# Side-chain preferences of a minibinder against HxlR

A leucine on one helix of the HTH-type transcriptional activator HxlR is the landmark of this binding site, enclosed by methionine, tyrosine, alanine and leucine side chains from a 67-residue helical minibinder. Nothing here rests on measurement, as every structure and every effect on binding is predicted.

Target sequence: MDKTDPIYRADCPSRIVLDQIADKWSMMVLEVLREPQRFNAIKRRLDGVTQRVLTQTLRKLERNGMVKRKVLDGRVLGVEYSLTPLGESLQGPFSILFDWTLGNMAAIQDSQRRYDEQNQRRQN

Starting binder: DSYLASLSERELRRLYRRNFRRMQRYYRRYKRAAAAGDPETAARWKRRAIDALFAMMRIESAIEAKQ

Co-folded model of the target and the binder:
Amino acid sequence: MDKTDPIYRADCPSRIVLDQIADKWSMMVLEVLREPQRFNAIKRRLDGVTQRVLTQTLRKLERNGMVKRKVLDGRVLGVEYSLTPLGESLQGPFSILFDWTLGNMAAIQDSQRRYDEQNQRRQN
Amino acid sequence: DSYLASLSERELRRLYRRNFRRMQRYYRRYKRAAAAGDPETAARWKRRAIDALFAMMRIESAIEAKQ
Repeated sequence: MDKTDPIYRADCPSRIVLDQIADKWSMMVLEVLREPQRFNAIKRRLDGVTQRVLTQTLRKLERNGMVKRKVLDGRVLGVEYSLTPLGESLQGPFSILFDWTLGNMAAIQDSQRRYDEQNQRRQN
Repeated sequence: DSYLASLSERELRRLYRRNFRRMQRYYRRYKRAAAAGDPETAARWKRRAIDALFAMMRIESAIEAKQ
């Protein structure tokens, strides 16, 4: 399916908030922005993110009201990003999710191994 | 441009395992500090454990990009 298909247009107004904020790059960006940062500082801290993906992530978070963008003019040119009060309110829920993940990573990986071994035997 | 992109898949998997061990070590220190009633030390270890978790997620993305 391509992006001209009506059902998959990016401008669909019914997208849910969780779908917009709970991906890996969005969560990492929100964590980096505990302090205001310029674009290149965010990119350096998120090694592995491309400029395109980071740009798209920041625009999405801004559109959803989590991040604000400030153009620095006059003596210092550039753009600075920071959390809105709404974006800050996600720190608690995400901290709980990260704590759960840290405590359960080994169990999840064990489950993945068992599933993969089961499916390999099924194919043989 | 990216350090992770410069690594081979074998090097990335090695780096992933290193970060997994760090995450486990930092998580244990976090739990110990929390049990000792030292919230500032606990918060520092939790932040380091989360950093290791995020590094693992970035490494996974780099491995996927080579496939």

That leucine, L102, lies on a nonpolar stretch of the target with F98 and M105, flanked by the polar D99 and Q109. Binder helix 2 follows this stretch, while helix 3 also reaches target M28, E31 and the loop carrying D47. Each variant is made from the parent, the best design so far, and compared with it.

## The nonpolar centre

For the S2Y, A49F and M56V variant, predicted binding strength shrinks sharply. In the parent, binder A49 rests against target L102, S2 hydrogen-bonds to target D47 and the G48 backbone, and M56 grazes target M105 and Q109. The variant has no reliable bound arrangement. A phenylalanine may be too large for the space beside L102, although the other mutations could contribute.

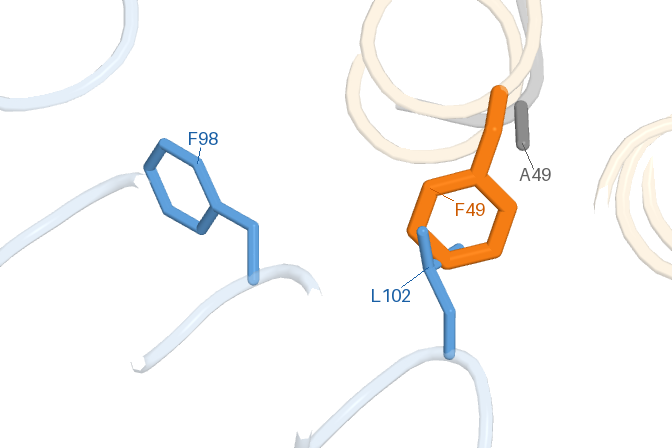
A49F is overlaid on the parent's pose near target F98 and L102, with the old side chain gray, the new one orange and target residues blue. Here and below, any dashes link polar atoms that lie close in one sampled model; only those that persist from model to model count as bonds in the text.

Evaluated together, Y27S, M57W and R58H hurt modelled binding. Serine keeps only a trace of the tyrosine's contact with target L102 and none with G103, while tryptophan exchanges target M28 for M27. Histidine hydrogen-bonds to target K24, whereas arginine bonds to the D47 backbone. Binder S2, Y3 and L4 also lose their hydrogen bonds to D47, so a looser hold on the target loop may be part of the cost.

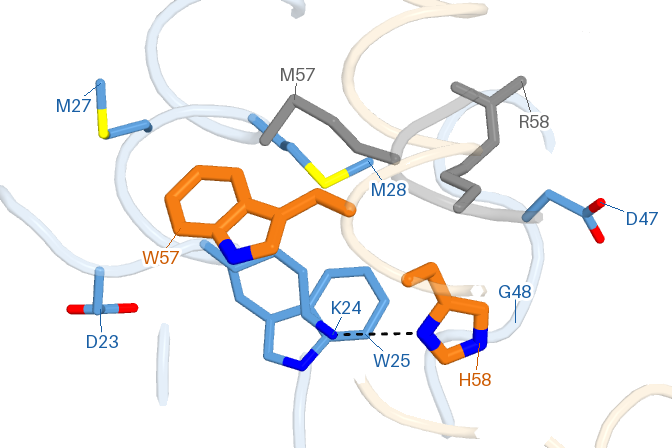
R58H and M57W are shown with target residues including K24, W25, M27, M28 and D47.

Applied to this binder, D1T, L53E and F54I are predicted to be highly detrimental. The parent's L53 lies against target T101 and L102, its F54 against M28, E31 and F98, and its D1 pairs with target K43. No dependable complex emerges for the variant. Burying a carboxylate beside a leucine is generally costly, and isoleucine probably fills the phenylalanine's space poorly.

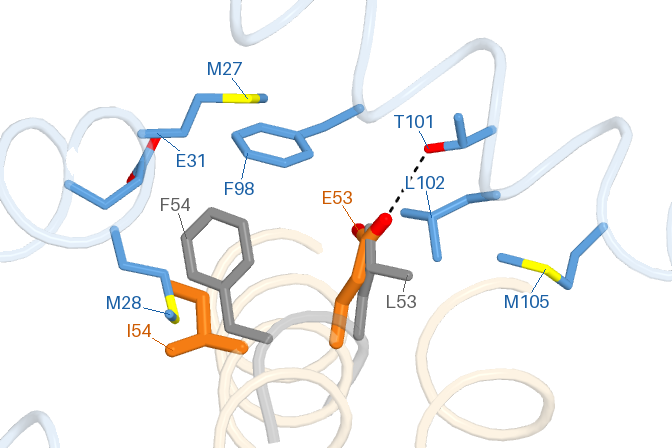
L53E and F54I appear among target residues including M28, E31, F98 and L102.

## Charged residues along helix 3

For the K46R, A55R and R58H variant, computed binding strength grows. Binder K46 hydrogen-bonds to target S95, and arginine keeps that bond while adding one to the S95 backbone and salt bridges to target E31 and D99. Its broad guanidinium group plausibly suits this acidic pair, despite the nearby positive charge of target R34. Binder R55 brushes target D47, and H58 hydrogen-bonds to it, perhaps offsetting the bonds that helix 1 again loses.

R58H has now accompanied both a loss and a gain, so it cannot be credited alone. All three mutations pass into the new parent.

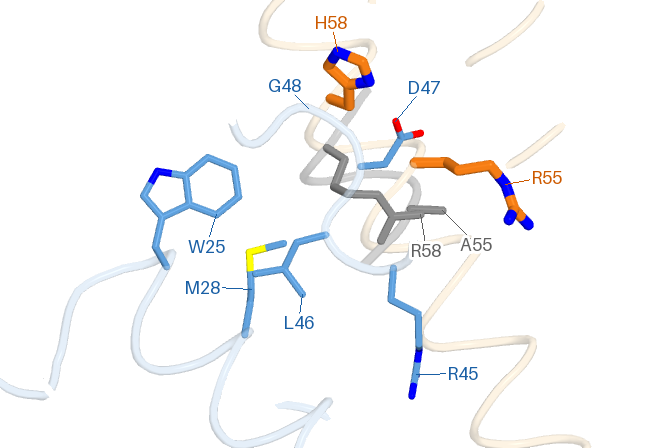
R58H and A55R are shown with target W25, M28 and R45 to G48.

When evaluated, D51N, F54Y and R55H hurt predicted binding severely, and the variant cannot be placed with confidence. Binder D51 forms a salt bridge with target R45, which neutral asparagine cannot reproduce. Tyrosine brings a hydroxyl into the mostly nonpolar surroundings of target M28, L46 and F98. Either could matter more than the loss of binder R55, whose contact is slight.

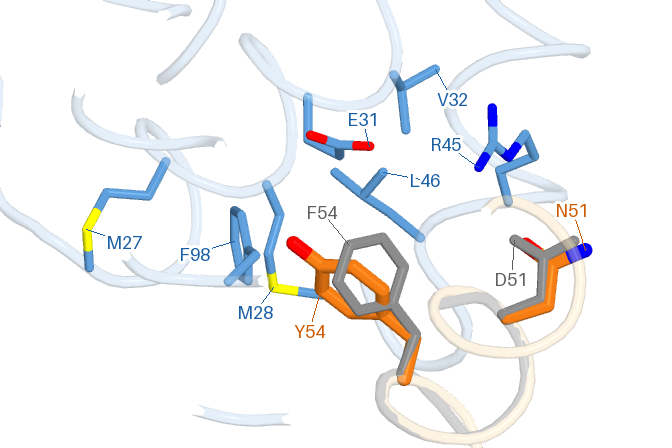
F54Y and D51N are overlaid on the parent's pose near target M28, E31, R45 and F98.

M23Y, D51N and H58R are expected to be strongly detrimental to binding. No trustworthy pose results. Binder M23 fits against target L102 and M105, where a rigid ring may be harder to accommodate, and the charge facing target R45 is again removed. Arginine 58 is compatible with the starting complex, which makes it a less obvious cause.

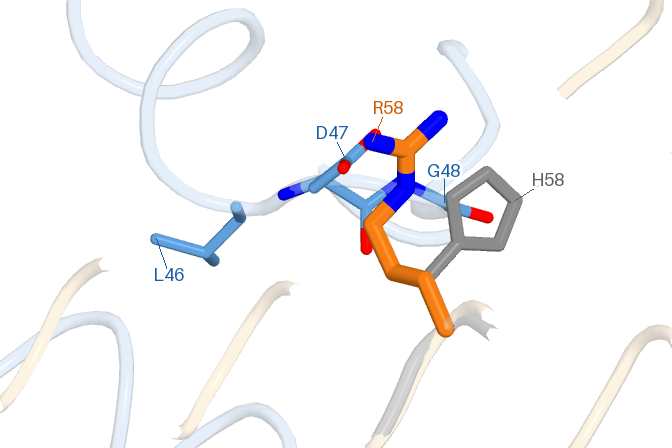
H58R is overlaid on the parent's pose beside target L46, D47 and G48.

With Y27K, D51Y and F54V, modelled binding strength falls steeply, and the binder's position becomes uncertain. The mutations remove the ring lying on target L102 and G103, the acid paired with target R45, and the ring between target M28 and F98. Valine is probably too short to span that last gap, but the effects cannot be separated.

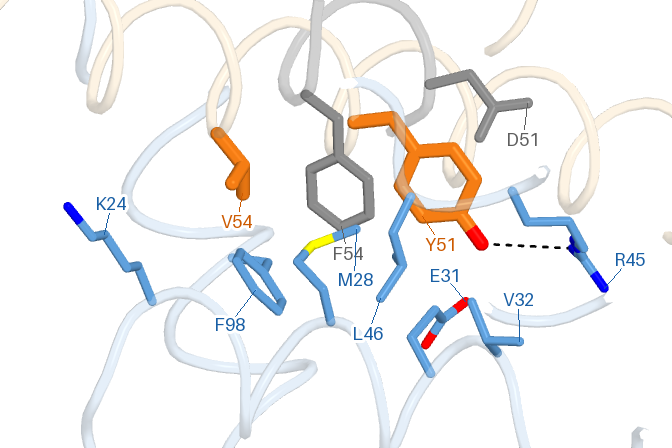
F54V and D51Y appear with target residues including M28, E31, R45 and F98.

## The flanks at target R45 and Q109

Evaluation of Y16A, R47K and R55W shows them to hurt predicted binding greatly. Alanine gives up the tyrosine's hydrogen bond to target Q109, and lysine loses the arginine's contact with target R45, although tryptophan settles against target D47. Arginines can stack despite their like charges, which lysine may imitate poorly. Elsewhere, binder Y30 loses its bond to target D99, R46 its bridge to target E31, and I50 its contact with target L102, suggesting a wider shift.

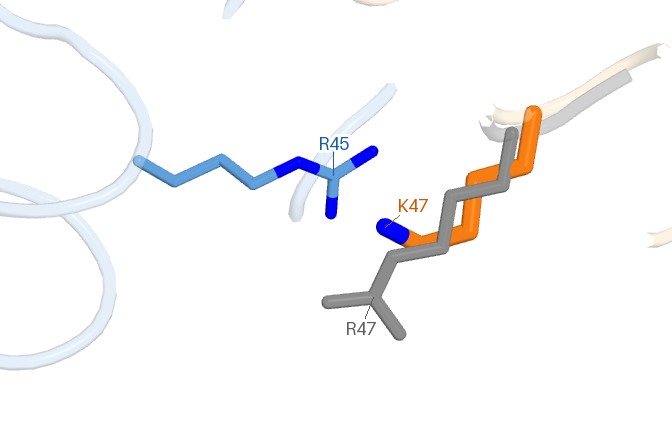
R47K is shown next to target R45.

Applied to the same parent, F20W, Y27W and D51S are predicted to be very detrimental. Binder W20 meets target M105, A106 and Q109 just as phenylalanine does, while W27 keeps target L102 and trades G103 for D99. Serine forfeits the salt bridge to target R45, and binder R47 leaves that residue too. Binder Y30 also loses its hydrogen bond to target D99, possibly because the nearby indole crowds it.

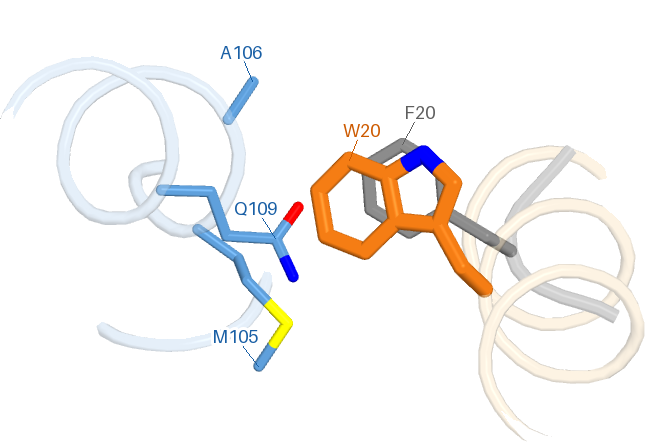
F20W is shown against target M105, A106 and Q109.

For the L4I, F20M and S61N variant, predicted binding strength grows. Methionine covers the same target M105, A106 and Q109 as the ring it replaces, isoleucine skims target D47, and position 61 stays in marginal contact with target K24. These local contacts do little to explain the gain. Binder R55, however, now forms a salt bridge with target D47, which may secure the loop. This variant becomes the parent.

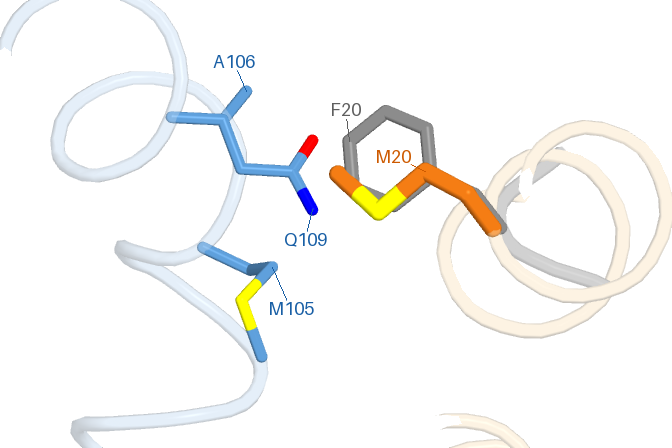
F20M is shown against target M105, A106 and Q109.

## The target loop and the neighbouring core

Assessed together, R47V, R55K and H58F hurt computed binding badly, leaving no well-defined complex. In the parent, binder R47 leans on target R45, while R55 and H58 engage target D47 through a salt bridge and a hydrogen bond. Lysine preserves the charge, but phenylalanine has no polar group to offer a carboxylate, so the loop probably loses a suitable partner.

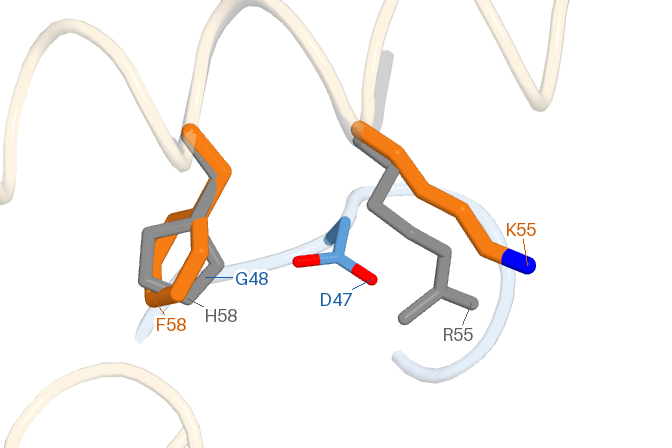
H58F and R55K are overlaid on the parent's pose beside target D47 and G48.

I4V, Y30V and L53F are predicted to be markedly detrimental to binding. Phenylalanine 53 touches more of the target than leucine does, adding F98 and M105 to T101 and L102. Yet valine 30 loses target D99, binder F54 parts from target E31, and the bridge from binder R55 to target D47 disappears. Extra nonpolar contact apparently fails to repay these losses.

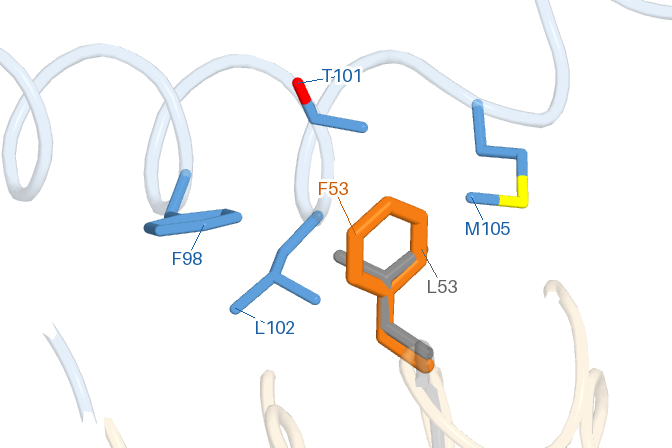
L53F appears among target F98, T101, L102 and M105.

For the I4V, Y30R and L53V variant, expected binding strength shrinks greatly. Arginine 30 forms a salt bridge with target D99, but valine 53 leaves target T101 and L102 for M105. Leucine may simply have the best reach for this site. Both I4V variants also lose the light touch of position 4 and the R55 bridge at target D47, and both replace Y30, so position 53 cannot take all the blame.

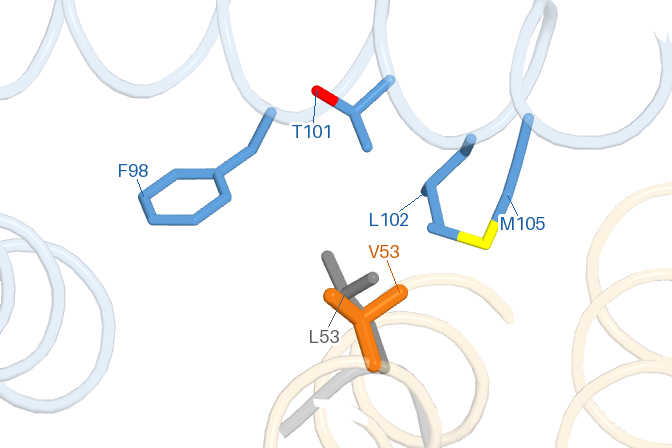
L53V appears among target F98, T101, L102 and M105.

On evaluation, M23I, D51E and H58N hurt modelled binding severely. Isoleucine keeps target M105 but loses L102, glutamate preserves the bridge to target R45, and asparagine bonds to the backbone of target D47 while touching W25. Along helix 2, binder Y16 and Y30 lose their hydrogen bonds and M20 leaves target A106. The shorter, branched residue at 23 may seat this helix less well.

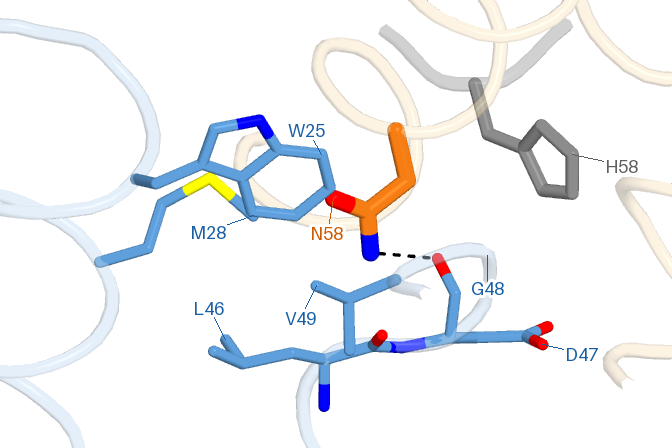
H58N is shown with target W25, M28 and L46 to V49.

## Around target D99 and F98

Applied to this binder, Y30H, D51W and F54V are predicted to be highly detrimental. The variant finds no convincing pose, so only the parent's contacts offer clues. Histidine may fall short of target D99, tryptophan cannot form a salt bridge with target R45, and valine again offers little bulk between target M28 and F98.

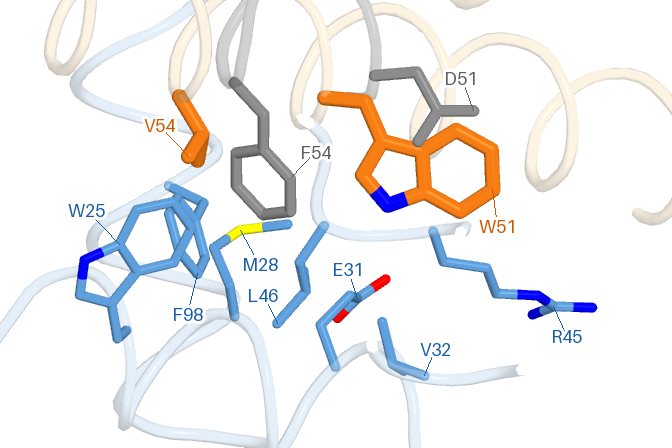
F54V and D51W appear with target residues including M28, E31, R45 and F98.

For the Y16Q, Y27D and N61S variant, predicted binding strength grows. Glutamine only grazes target Q109, but binder E60 takes over as that residue's hydrogen-bond partner, which may compensate. Aspartate 27 stays against target L102 while losing G103, and the restored serine 61 remains at the fringe of target K24. The contacts do not clearly explain the gain, although it shows that neither tyrosine is indispensable in the model. All three mutations are carried forward.

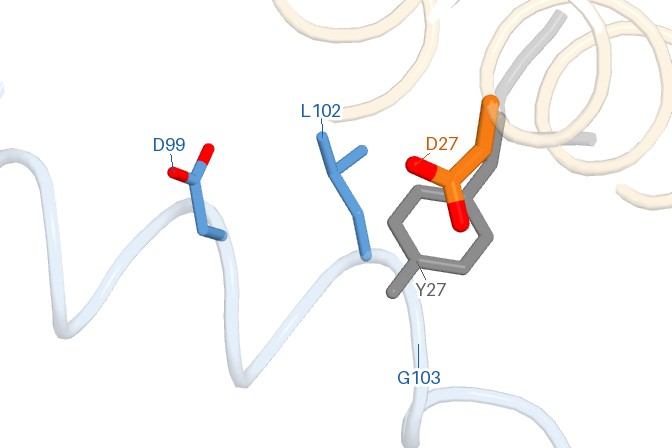
Y27D is shown with target D99, L102 and G103.

Evaluated as a set, K31E, R46S and H58F hurt predicted binding heavily, and no reliable complex is obtained. Serine cannot replace the salt bridges from binder R46 to target E31 and D99. Binder K31 lies just within reach of target D99, so a glutamate there may be repelled. Phenylalanine 58 once more removes a hydrogen-bond partner for target D47.

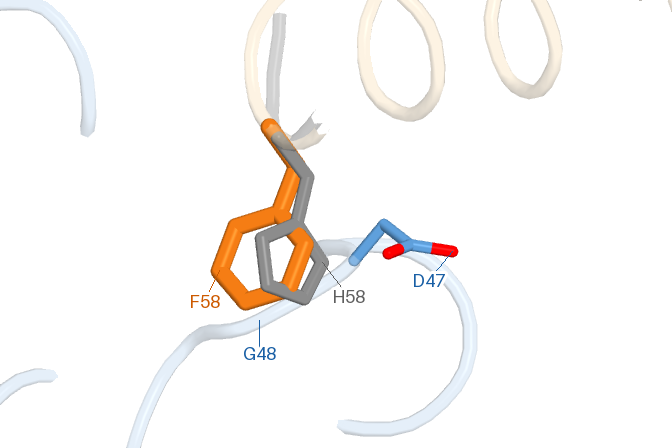
H58F is overlaid on the parent's pose beside target D47 and G48.

## The interface as a whole

The best design is the parent produced by Y16Q, Y27D and N61S. It differs from the start by L4I, Y16Q, F20M, Y27D, K46R, A55R and R58H, and is predicted to bind far better, with a confidently modelled interface.

Final binder: DSYIASLSERELRRLQRRNMRRMQRYDRRYKRAAAAGDPETAARWRRRAIDALFRMMHIESAIEAKQ

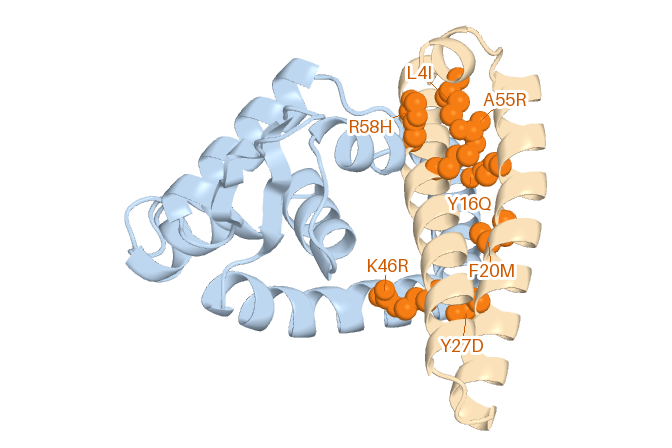
The final complex shows the target in pale blue and the binder in pale orange, with side chains that differ from the start as orange spheres.

Because the mutations come in groups, preferences at single positions remain inferences. The predictions favor a closely fitted nonpolar core, with binder M23, a small A49, I50 and L53 around target L102, F54 between target M28 and F98, and M20 over target M105. Around this core they favor complementary polar groups: binder R46 for target E31, S95 and D99, binder Y30 for target D99, binder R47 and D51 for target R45, and binder R55 and H58 for target D47. Binder positions 16, 20 and 27 need not be aromatic, and binder E60 can supply the hydrogen bond to target Q109.

The predictions disfavor binders with bulk at 49, a charge or a change of size at 53, phenylalanine at 58 or serine at 46. Every variant that replaces binder M23, Y30, R47, D51 or F54 also fares much worse, so these side chains are best retained.